Q: Which surface of the target, a transcriptional regulator, does this 69-residue minibinder cover?
Target: MSNAAQNPLRLHPAPESATVELLYRIFGDVLIPLEKVREQYFRNLNEQSFVTEINSGRIQLPITTLDTSRKALKYAHIRHVASLIDIRAYKADEDMQRQQDGQRQTAPTPLTTVTTNQRQP
Starting binder: DEEEEEARREILRELLEQLAFAKEMIEYLEEELEEIPSEEERIEYLYELEFYRLKAEAARWIIEELRNN

The two are predicted to dock like this:
């Protein structure tokens, strides 16, 4: 069976609502300028490298390009940024499970777990 | 708990305001396009119309997600 035909979605099917809430608090918008996503979560990459990683598929972030009379503007839908964060949290969970072959560990939480729930002072 | 519920209500209120604003912009841009603007103005209005339609769609989606979860 070809892994290309059976690959899971590049994005989590639906992001956690807690992740969406956190992102809205951070960005204040539902369409997020791509550079703001880079500044918040990918500061180790410059603008060119960030776009290259997205285009290669190593960063699974769909982008929306809206053309103007002057230049193409790039945005990420908040649902896609939230899914990217959840996918990375899911991958971290998988990596932790491998490390847990001989060890108990608490399950990793999504990247943006709402730690402000009643479980925090 | 109450802090979590209050925070969610605040986000929902802001999203509803963003949705309302996007709907107002869509209506405005549709009216401007009916007045047969210049070619350059038309291109810019169509871009803004697509932008606010996407914002409205995104806001509706998030509102539904937060209300259902």
């Amino acid at each position: 069976m070809s892994n290309a035909a059976q690959n899971p979605l590049r994005l989590h099917p639906a992001p956690e609502s807690a992740t969406v809430e956190l992102l809205y608090r951070i960005f204040g918008d539902v369409l997020i300028p791509l550079e703001k996503v880079r500044e918040q979560y990918f500061r180790n990459l410059n603008e060119q490298s960030f776009v290259t990683e997205i285009n290669s598929g190593r960063i699974q972030l769909p982008i929306t390009t809206l053309d103007t009379s002057r230049k193409a503007l790039k945005y990420a839908h908040i649902r896609h940024v939230a899914s990217l964060i959840d996918i990375r949290a899911y991958k971290a969970d998988e990596d932790m499970q491998r490390q847990q072959d001989g060890q108990r560990q608490t399950a990793p939480t999504p990247l943006t777990t709402v730690t402000t729930n009643q479980r925090q002072p | 708990d109450e802090e979590e519920e209050e925070a969610r209500r605040e986000i929902l209120r802001e999203l509803l305001e963003q949705l309302a604003f996007a709907k107002e912009m869509i209506e405005y841009l549709e009216e401007e396009l009916e007045e047969i603007p210049s070619e350059e103005e038309r291109i810019e209005y169509l871009y803004e119309l697509e932008f606010y339609r996407l914002k409205a769609e995104a806001a509706r989606w998030i509102i539904e997600e937060l209300r259902n979860n």

A: The binder's first helix meets the target's helical E21 and Y24. Its second runs from the target loop spanning L66 to R70, across strand residues L31, Y75 and H77 and neighbouring D29 and V30, to P15, S17 and V20. All structures here, and every gain, loss or tie, are computed estimates, not measurements.

Q: Does the binder substitution F51->Y give the target a stronger partner?

A: No, a predicted equivalent, so the starting design remains the incumbent. Either ring, on the second helix, lies against the target's L31, L66 and Y75. The added hydroxyl finds no partner.

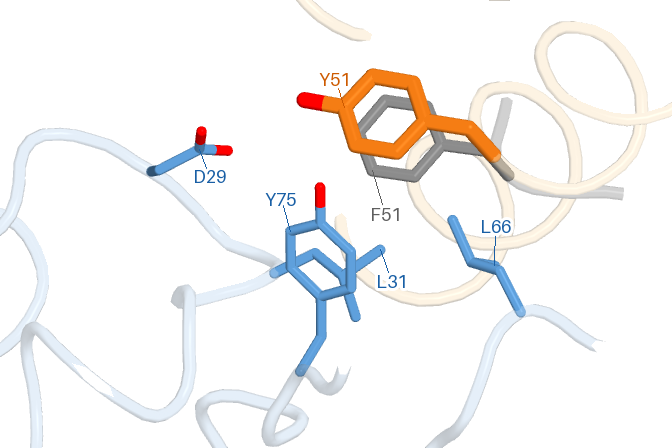
F51->Y beside target L31, L66 and Y75, with the old side chain gray, the new one orange and target residues blue. The close-ups each come from a single predicted structure, whose polar contacts are dashed; some don't hold up in repeat predictions, and the text doesn't count them.

Q: Any binding benefit from I11->V/E40->K/Y47->E/L66->E?

A: None, it's a predicted liability, and no reliable complex emerges. Binder Y47 had touched target L66, T68 and L73 and hydrogen-bonded to Y75, while binder L66 lay against target S17 and E21. Glutamates may suit neither site, given the target's nearby acids, but no single substitution can be blamed.

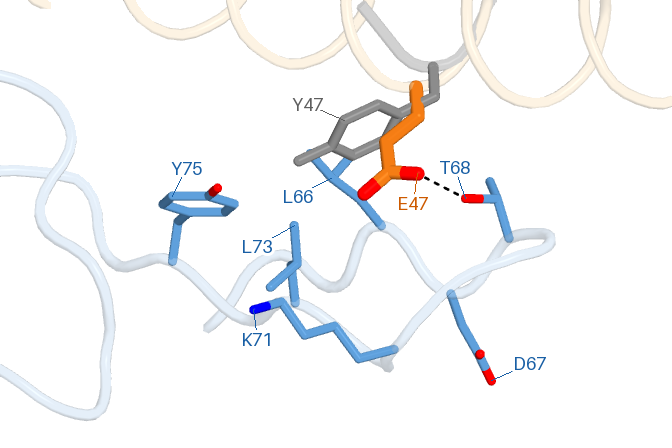
Y47->E with target L66, D67, T68, L73 and Y75.

Q: Is I11->L/Q18->P/E44->Y/E50->Q expected to enhance or reduce affinity?

A: It's expected to reduce it, and the binder's placement becomes uncertain. The variant gives up the groups behind binder Q18's hydrogen bond to target Y24 and binder E44's salt bridge to target R70. Proline, lacking a backbone NH, may also disrupt the first helix.

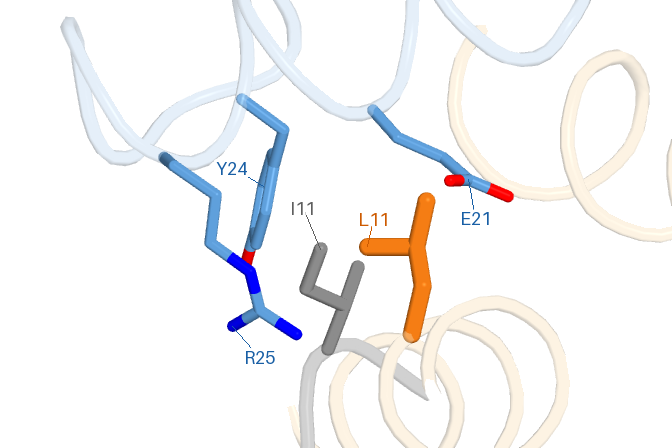
I11->L with target E21, Y24 and R25.

Q: How's binding affected by Y47->V?

A: Positively, in the prediction, and this becomes the incumbent. Valine keeps contact with target L66 and T68 but no longer reaches L73 or Y75, and binder E44 loses its salt bridge. Those losses don't explain a gain; perhaps a compact side chain fits the target loop more comfortably.

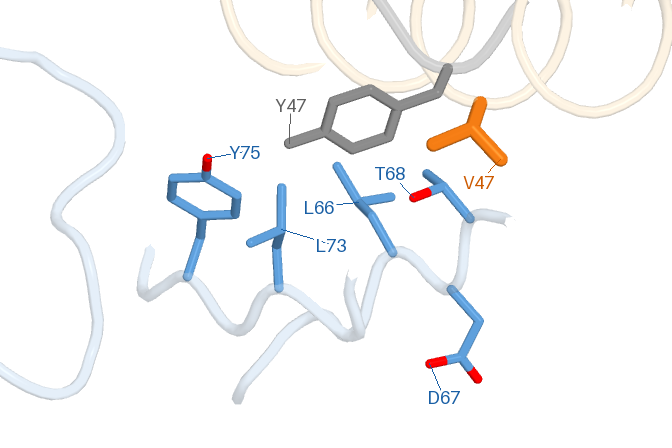
Y47->V with target L66, T68, L73 and Y75.

Q: Is binding impaired by A7->G/F51->K/E65->K?

A: Yes, predicted binding is badly impaired, with no dependable arrangement of the chains. Binder A7 and E65 only graze the target, whereas F51 covers target L31, L66 and Y75. Putting a charge on that hydrophobic patch is the likeliest cause, though glycine could also loosen the first helix.

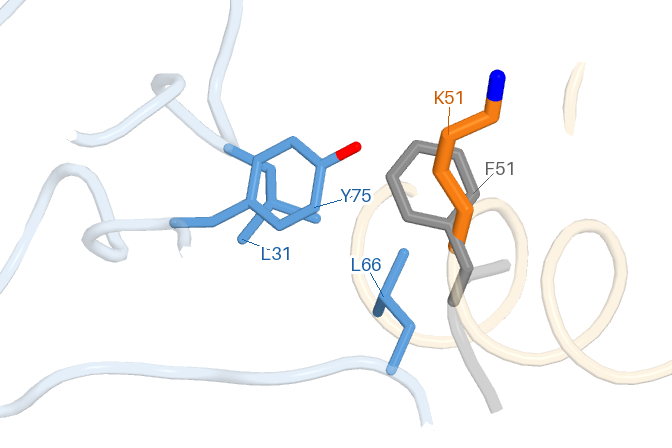
F51->K with target L31, L66 and Y75.

Q: After V47->K, does binding go down?

A: Yes, predicted binding drops sharply, and the model cannot place the binder with confidence. This substitution stands alone, so position 47 is clearly sensitive. A long, charged lysine probably fits poorly where valine nestles against target L66 and T68.

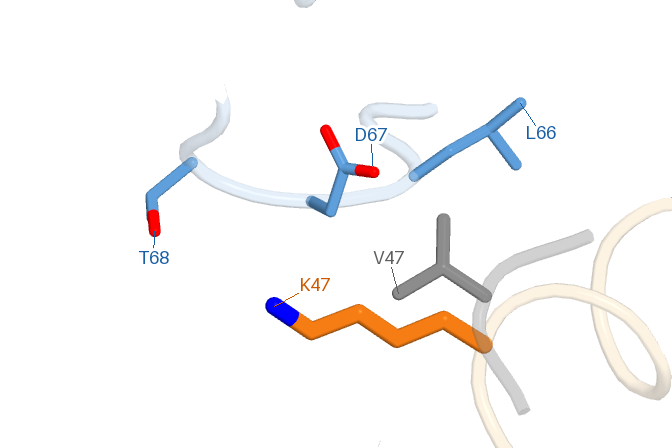
V47->K with target L66, D67 and T68.

Q: Does K23->E/V47->T/F51->Y make a stronger partner than the incumbent?

A: Yes, a stronger predicted partner, and all three are carried forward. Threonine has valine's shape and still touches target L66, but its hydroxyl adds a hydrogen bond to target T68. Binder Y51 rests on target L31 and Y75, and position 23 has no lasting contact either way. Since F51->Y was neutral earlier, threonine is a plausible but unproven source of the gain.

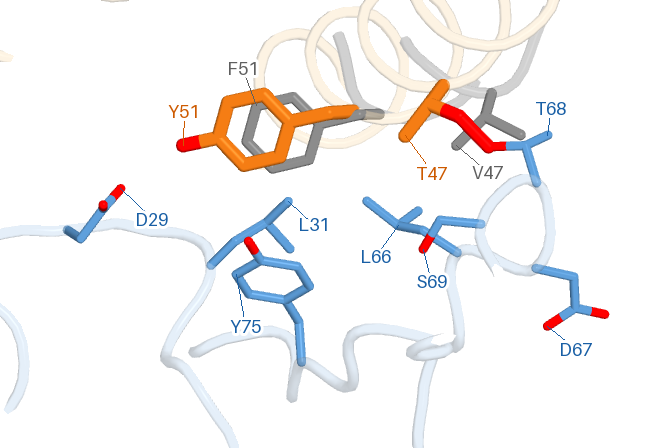
V47->T/F51->Y with target L31, L66, T68 and Y75.

Q: Any binding benefit from E14->Q/E50->L/Y51->L/L54->F?

A: None, it's a severe predicted liability, leaving no trustworthy complex. In the incumbent, binder E14 hydrogen-bonds to target Y24, while binder E50, Y51 and L54 meet target L66, L31 with Y75, and T64 respectively. Reshaping those neighbours together may spoil the fit, despite adding hydrophobic groups.

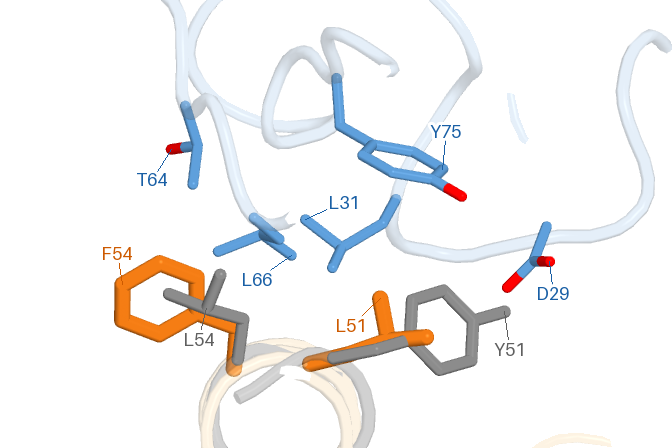
Y51->L/L54->F with target L31, T64, L66 and Y75.

Q: Is Y51->L alone expected to be affinity-enhancing or affinity-reducing?

A: Expected to be neither, so Y51 stays. Leucine keeps target Y75 and trades L31 for L66, while binder K55 picks up the L31 contact. The site seems to need hydrophobic bulk more than a ring, and this substitution alone doesn't account for the previous drop.

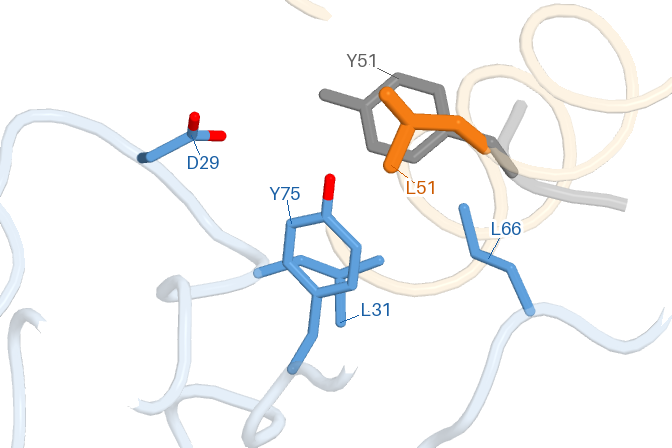
Y51->L with target L31, L66 and Y75.

Q: How's binding affected by L66->G in the binder?

A: Negatively, according to the model. This leucine, near the end of the second helix, leans on target E21, and glycine holds no contact there. Both the lost packing and glycine's poor helix propensity could contribute.

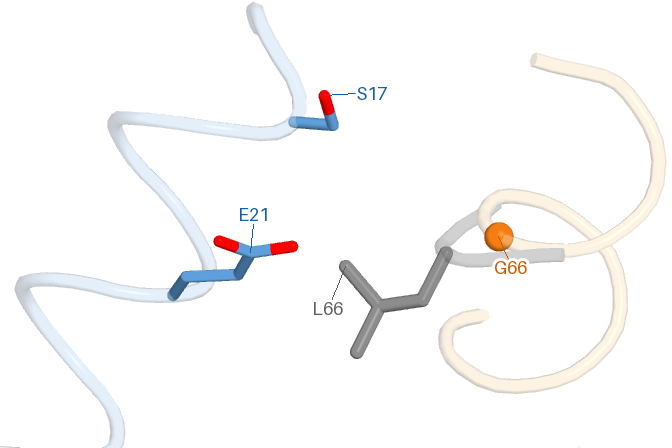
Binder L66->G with target S17 and E21.

Q: Is binding impaired by E65->K?

A: No, predicted binding is preserved, and the incumbent stands. The glutamate only brushes target S17; lysine hydrogen-bonds to the backbone of target P15. Binder N69 gains a hydrogen bond to target S17, but binder T47 loses its bond to target T68, so the changes may offset each other.

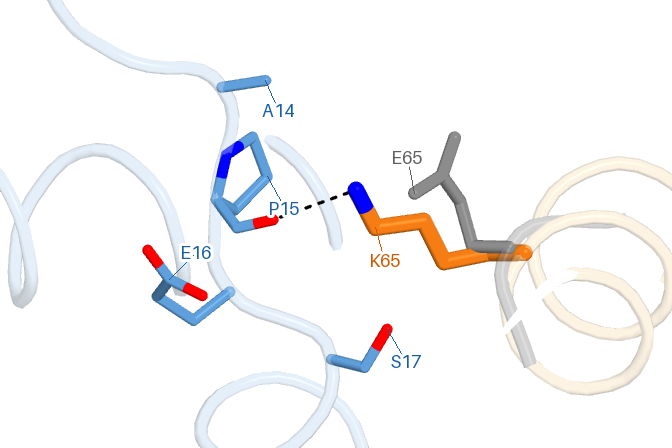
E65->K with target P15 and S17.

Q: After A59->Y, does binding go down?

A: No, predicted binding rises substantially, making this the incumbent. Alanine, on the second helix, scarcely reaches target V30, whereas tyrosine packs against it, probably covering exposed hydrophobic surface. Binder E50 and K55 also gain contacts with target D67 and L31. The gain comes despite binder Q18, L54 and I62 losing contacts with target Y24, T64 and I78.

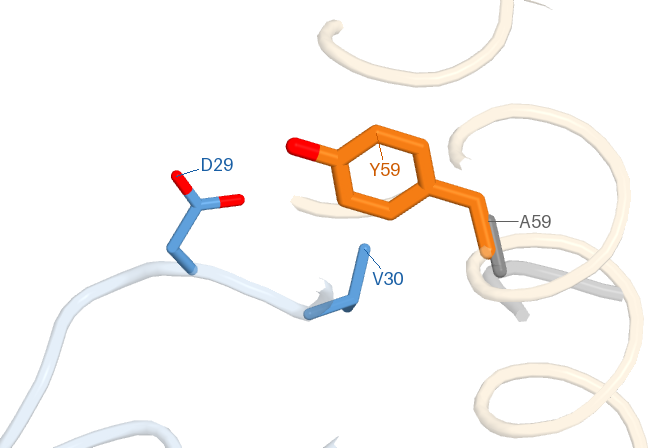
A59->Y with target D29 and V30.

Q: Does Q18->M/I43->A/E65->L give the target a stronger partner?

A: No, an equivalent one by prediction, and it isn't kept. Binder L65 adds target V20 to the existing S17 contact, and position 18 remains marginal. However, binder A43 no longer reaches target R70, and binder T47 loses its hydrogen bonds to target T68. A gain at one end of the helix may cancel losses at the other.

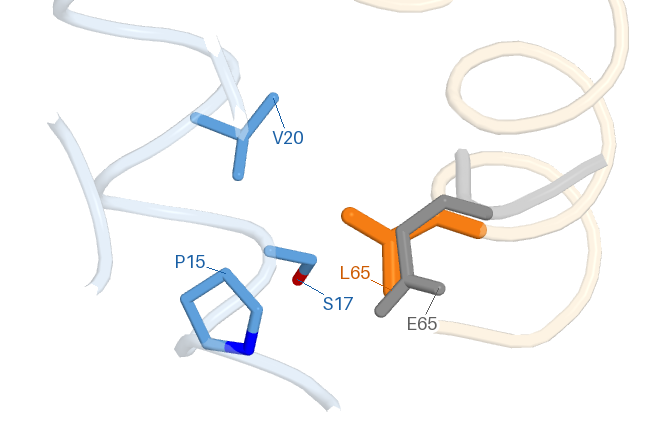
E65->L with target P15, S17 and V20.

Q: Any binding benefit from A7->E/T47->N/E65->T?

A: None, it's a predicted liability. Binder E7 gains a salt bridge to target R25, and binder T65 still touches target S17. But asparagine merely rests on target T68, where threonine made side-chain and backbone hydrogen bonds, and binder E50 loses its bond to target D67's backbone. The looser hold on this loop probably outweighs the new salt bridge.

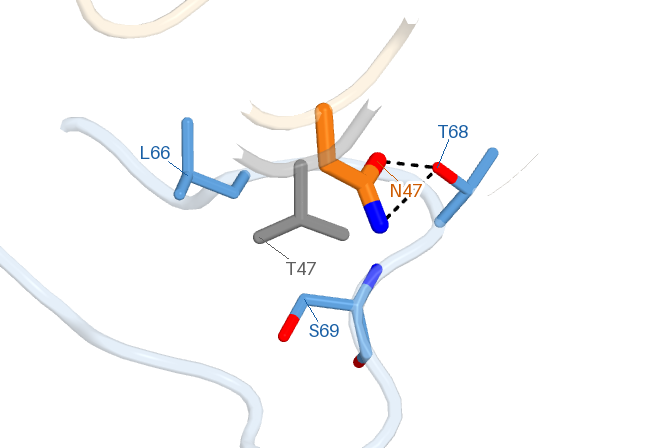
T47->N with target L66, T68 and S69.

Q: Is E24->G/I62->V/E65->L/N69->S expected to enhance or reduce affinity?

A: It's expected to enhance it, and this is the new incumbent. Binder L65 again reaches target V20 as well as S17, and binder S69 hydrogen-bonds to target S17, which asparagine only skimmed. Binder V62 keeps target V20 but drops V30, and binder position 24 stays out of contact. Better coverage around target S17 and V20 may explain the gain, but credit can't be divided.

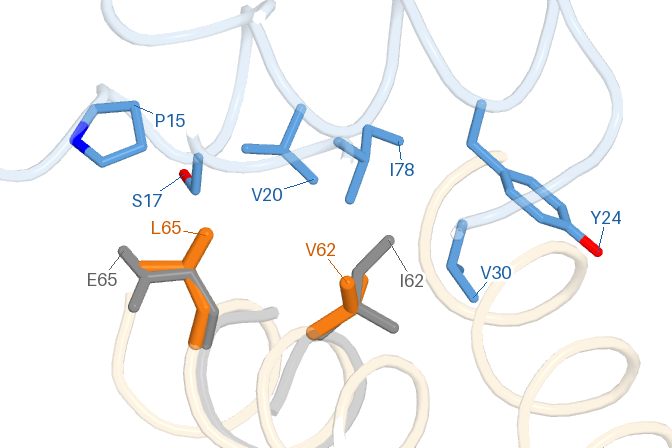
I62->V/E65->L with target S17, V20 and V30.

Q: How's binding affected by T47->E/K55->R/L66->I/S69->H?

A: Negatively, the prediction says. Binder E47 hydrogen-bonds to target S69 but abandons T68. Binder H69 touches target S17 without serine's hydrogen bond, and binder I66 keeps only target E21. Arginine preserves lysine's salt bridge to target D29 and its L31 contact, so the lost hydrogen bonds are likelier culprits.

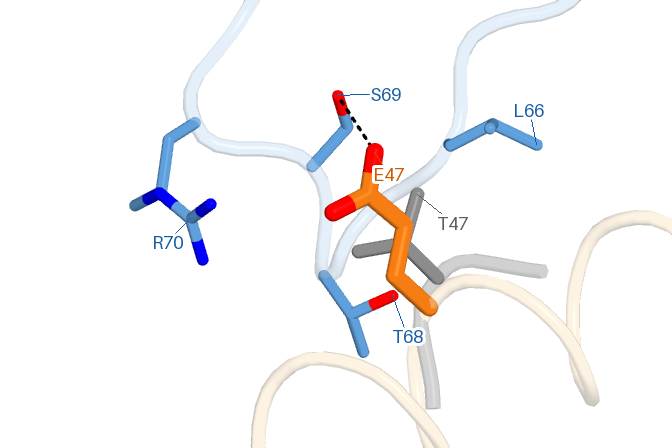
T47->E with target T68, S69 and R70.

Q: Is binding impaired by E40->D/L54->I/A58->G/V62->T?

A: No, it's preserved in the model, and the incumbent stays. Binder D40 gains a salt bridge to target R70, I54 settles on target L31, and Y59 hydrogen-bonds to target D29. Meanwhile binder G58 withdraws from target V30 and H77, and T62 from target V20. These effects plausibly balance.

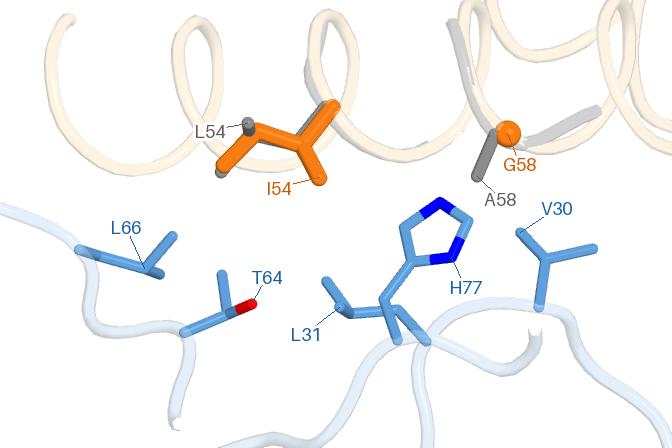
L54->I/A58->G with target V30, L31 and H77.

Q: After E50->F/A58->T/Y59->W, does binding go down?

A: Yes, predicted binding falls steeply, and no convincing complex forms. Binder E50 hydrogen-bonds to target T68 and the D67 and T68 backbone, despite D67's like charge; phenylalanine's side chain cannot. Larger residues at 58 and 59 might also crowd target V30, so the cause is unresolved.

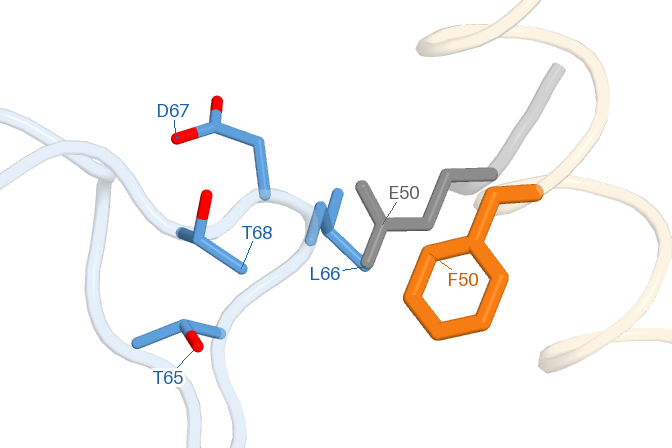
E50->F with target L66, D67 and T68.

Q: Does E14->W/E40->S/T47->S make a stronger partner?

A: No, a weaker predicted one. Binder W14 lies on target Y24 without glutamate's hydrogen bond, and position 40 stays out of contact. Binder S47 retains a backbone hydrogen bond to target T68 but loses threonine's others, along with the target S69 contact. Threonine's methyl may help orient its hydroxyl, though the loss at 14 could matter too.

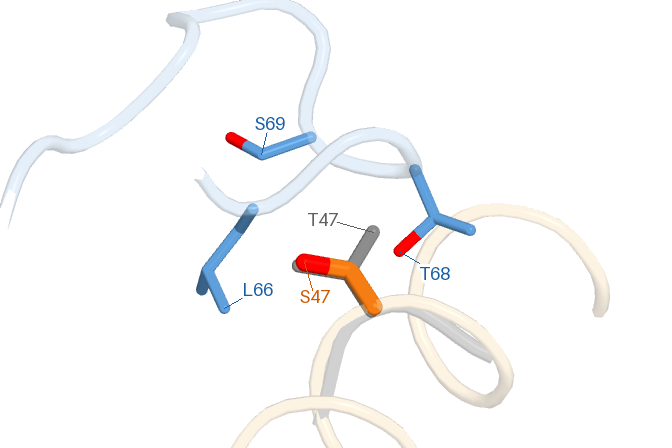
T47->S with target L66, T68 and S69.

Q: Which design comes out best overall?

A: The incumbent carrying K23->E/E24->G/Y47->T/F51->Y/A59->Y/I62->V/E65->L/N69->S. Its predicted binding is far better than the starting design's, and its interface is modelled confidently.
Final binder: DEEEEEARREILRELLEQLAFAEGMIEYLEEELEEIPSEEERIEYLTELEYYRLKAEAYRWVIELLRNS

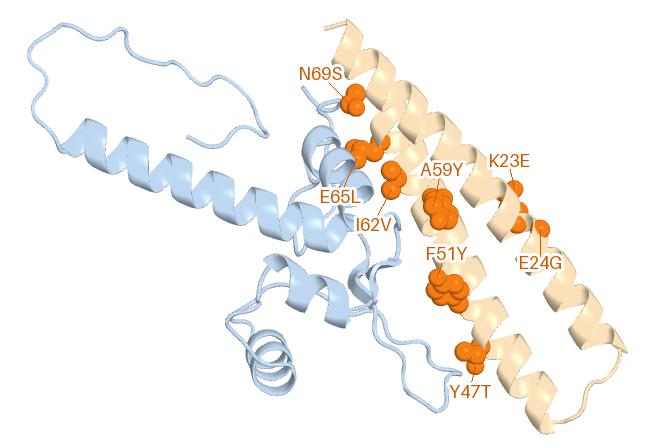
The final complex, with the target pale blue, the binder pale orange and side chains that differ from the start as orange spheres.

Q: What does this target want from a binder?

A: At the target's L66 to S69 loop, the predictions favor a compact, branched residue at binder position 47, with threonine and E50 supplying hydrogen bonds. In the middle, they favor a hydrophobic residue at 51 over target L31 and Y75, a positive charge at 55 for target D29, and tyrosine at 59 on target V30, the clearest single gain.

Further along, the favored design sets binder W61, V62, L65 and L66 over the target's P15 to E21 stretch, with binder S69 bonding to target S17. Its first helix holds target E21 and Y24 through R8, I11, E14 and L15.

The predictions argue against lysine at binder 47 and glycine at binder 66. Less certainly, since these came with other substitutions, they disfavor a charge at 51, hydrophobic replacements for E50, proline in the first helix, and swapping T47 for asparagine, glutamate or serine.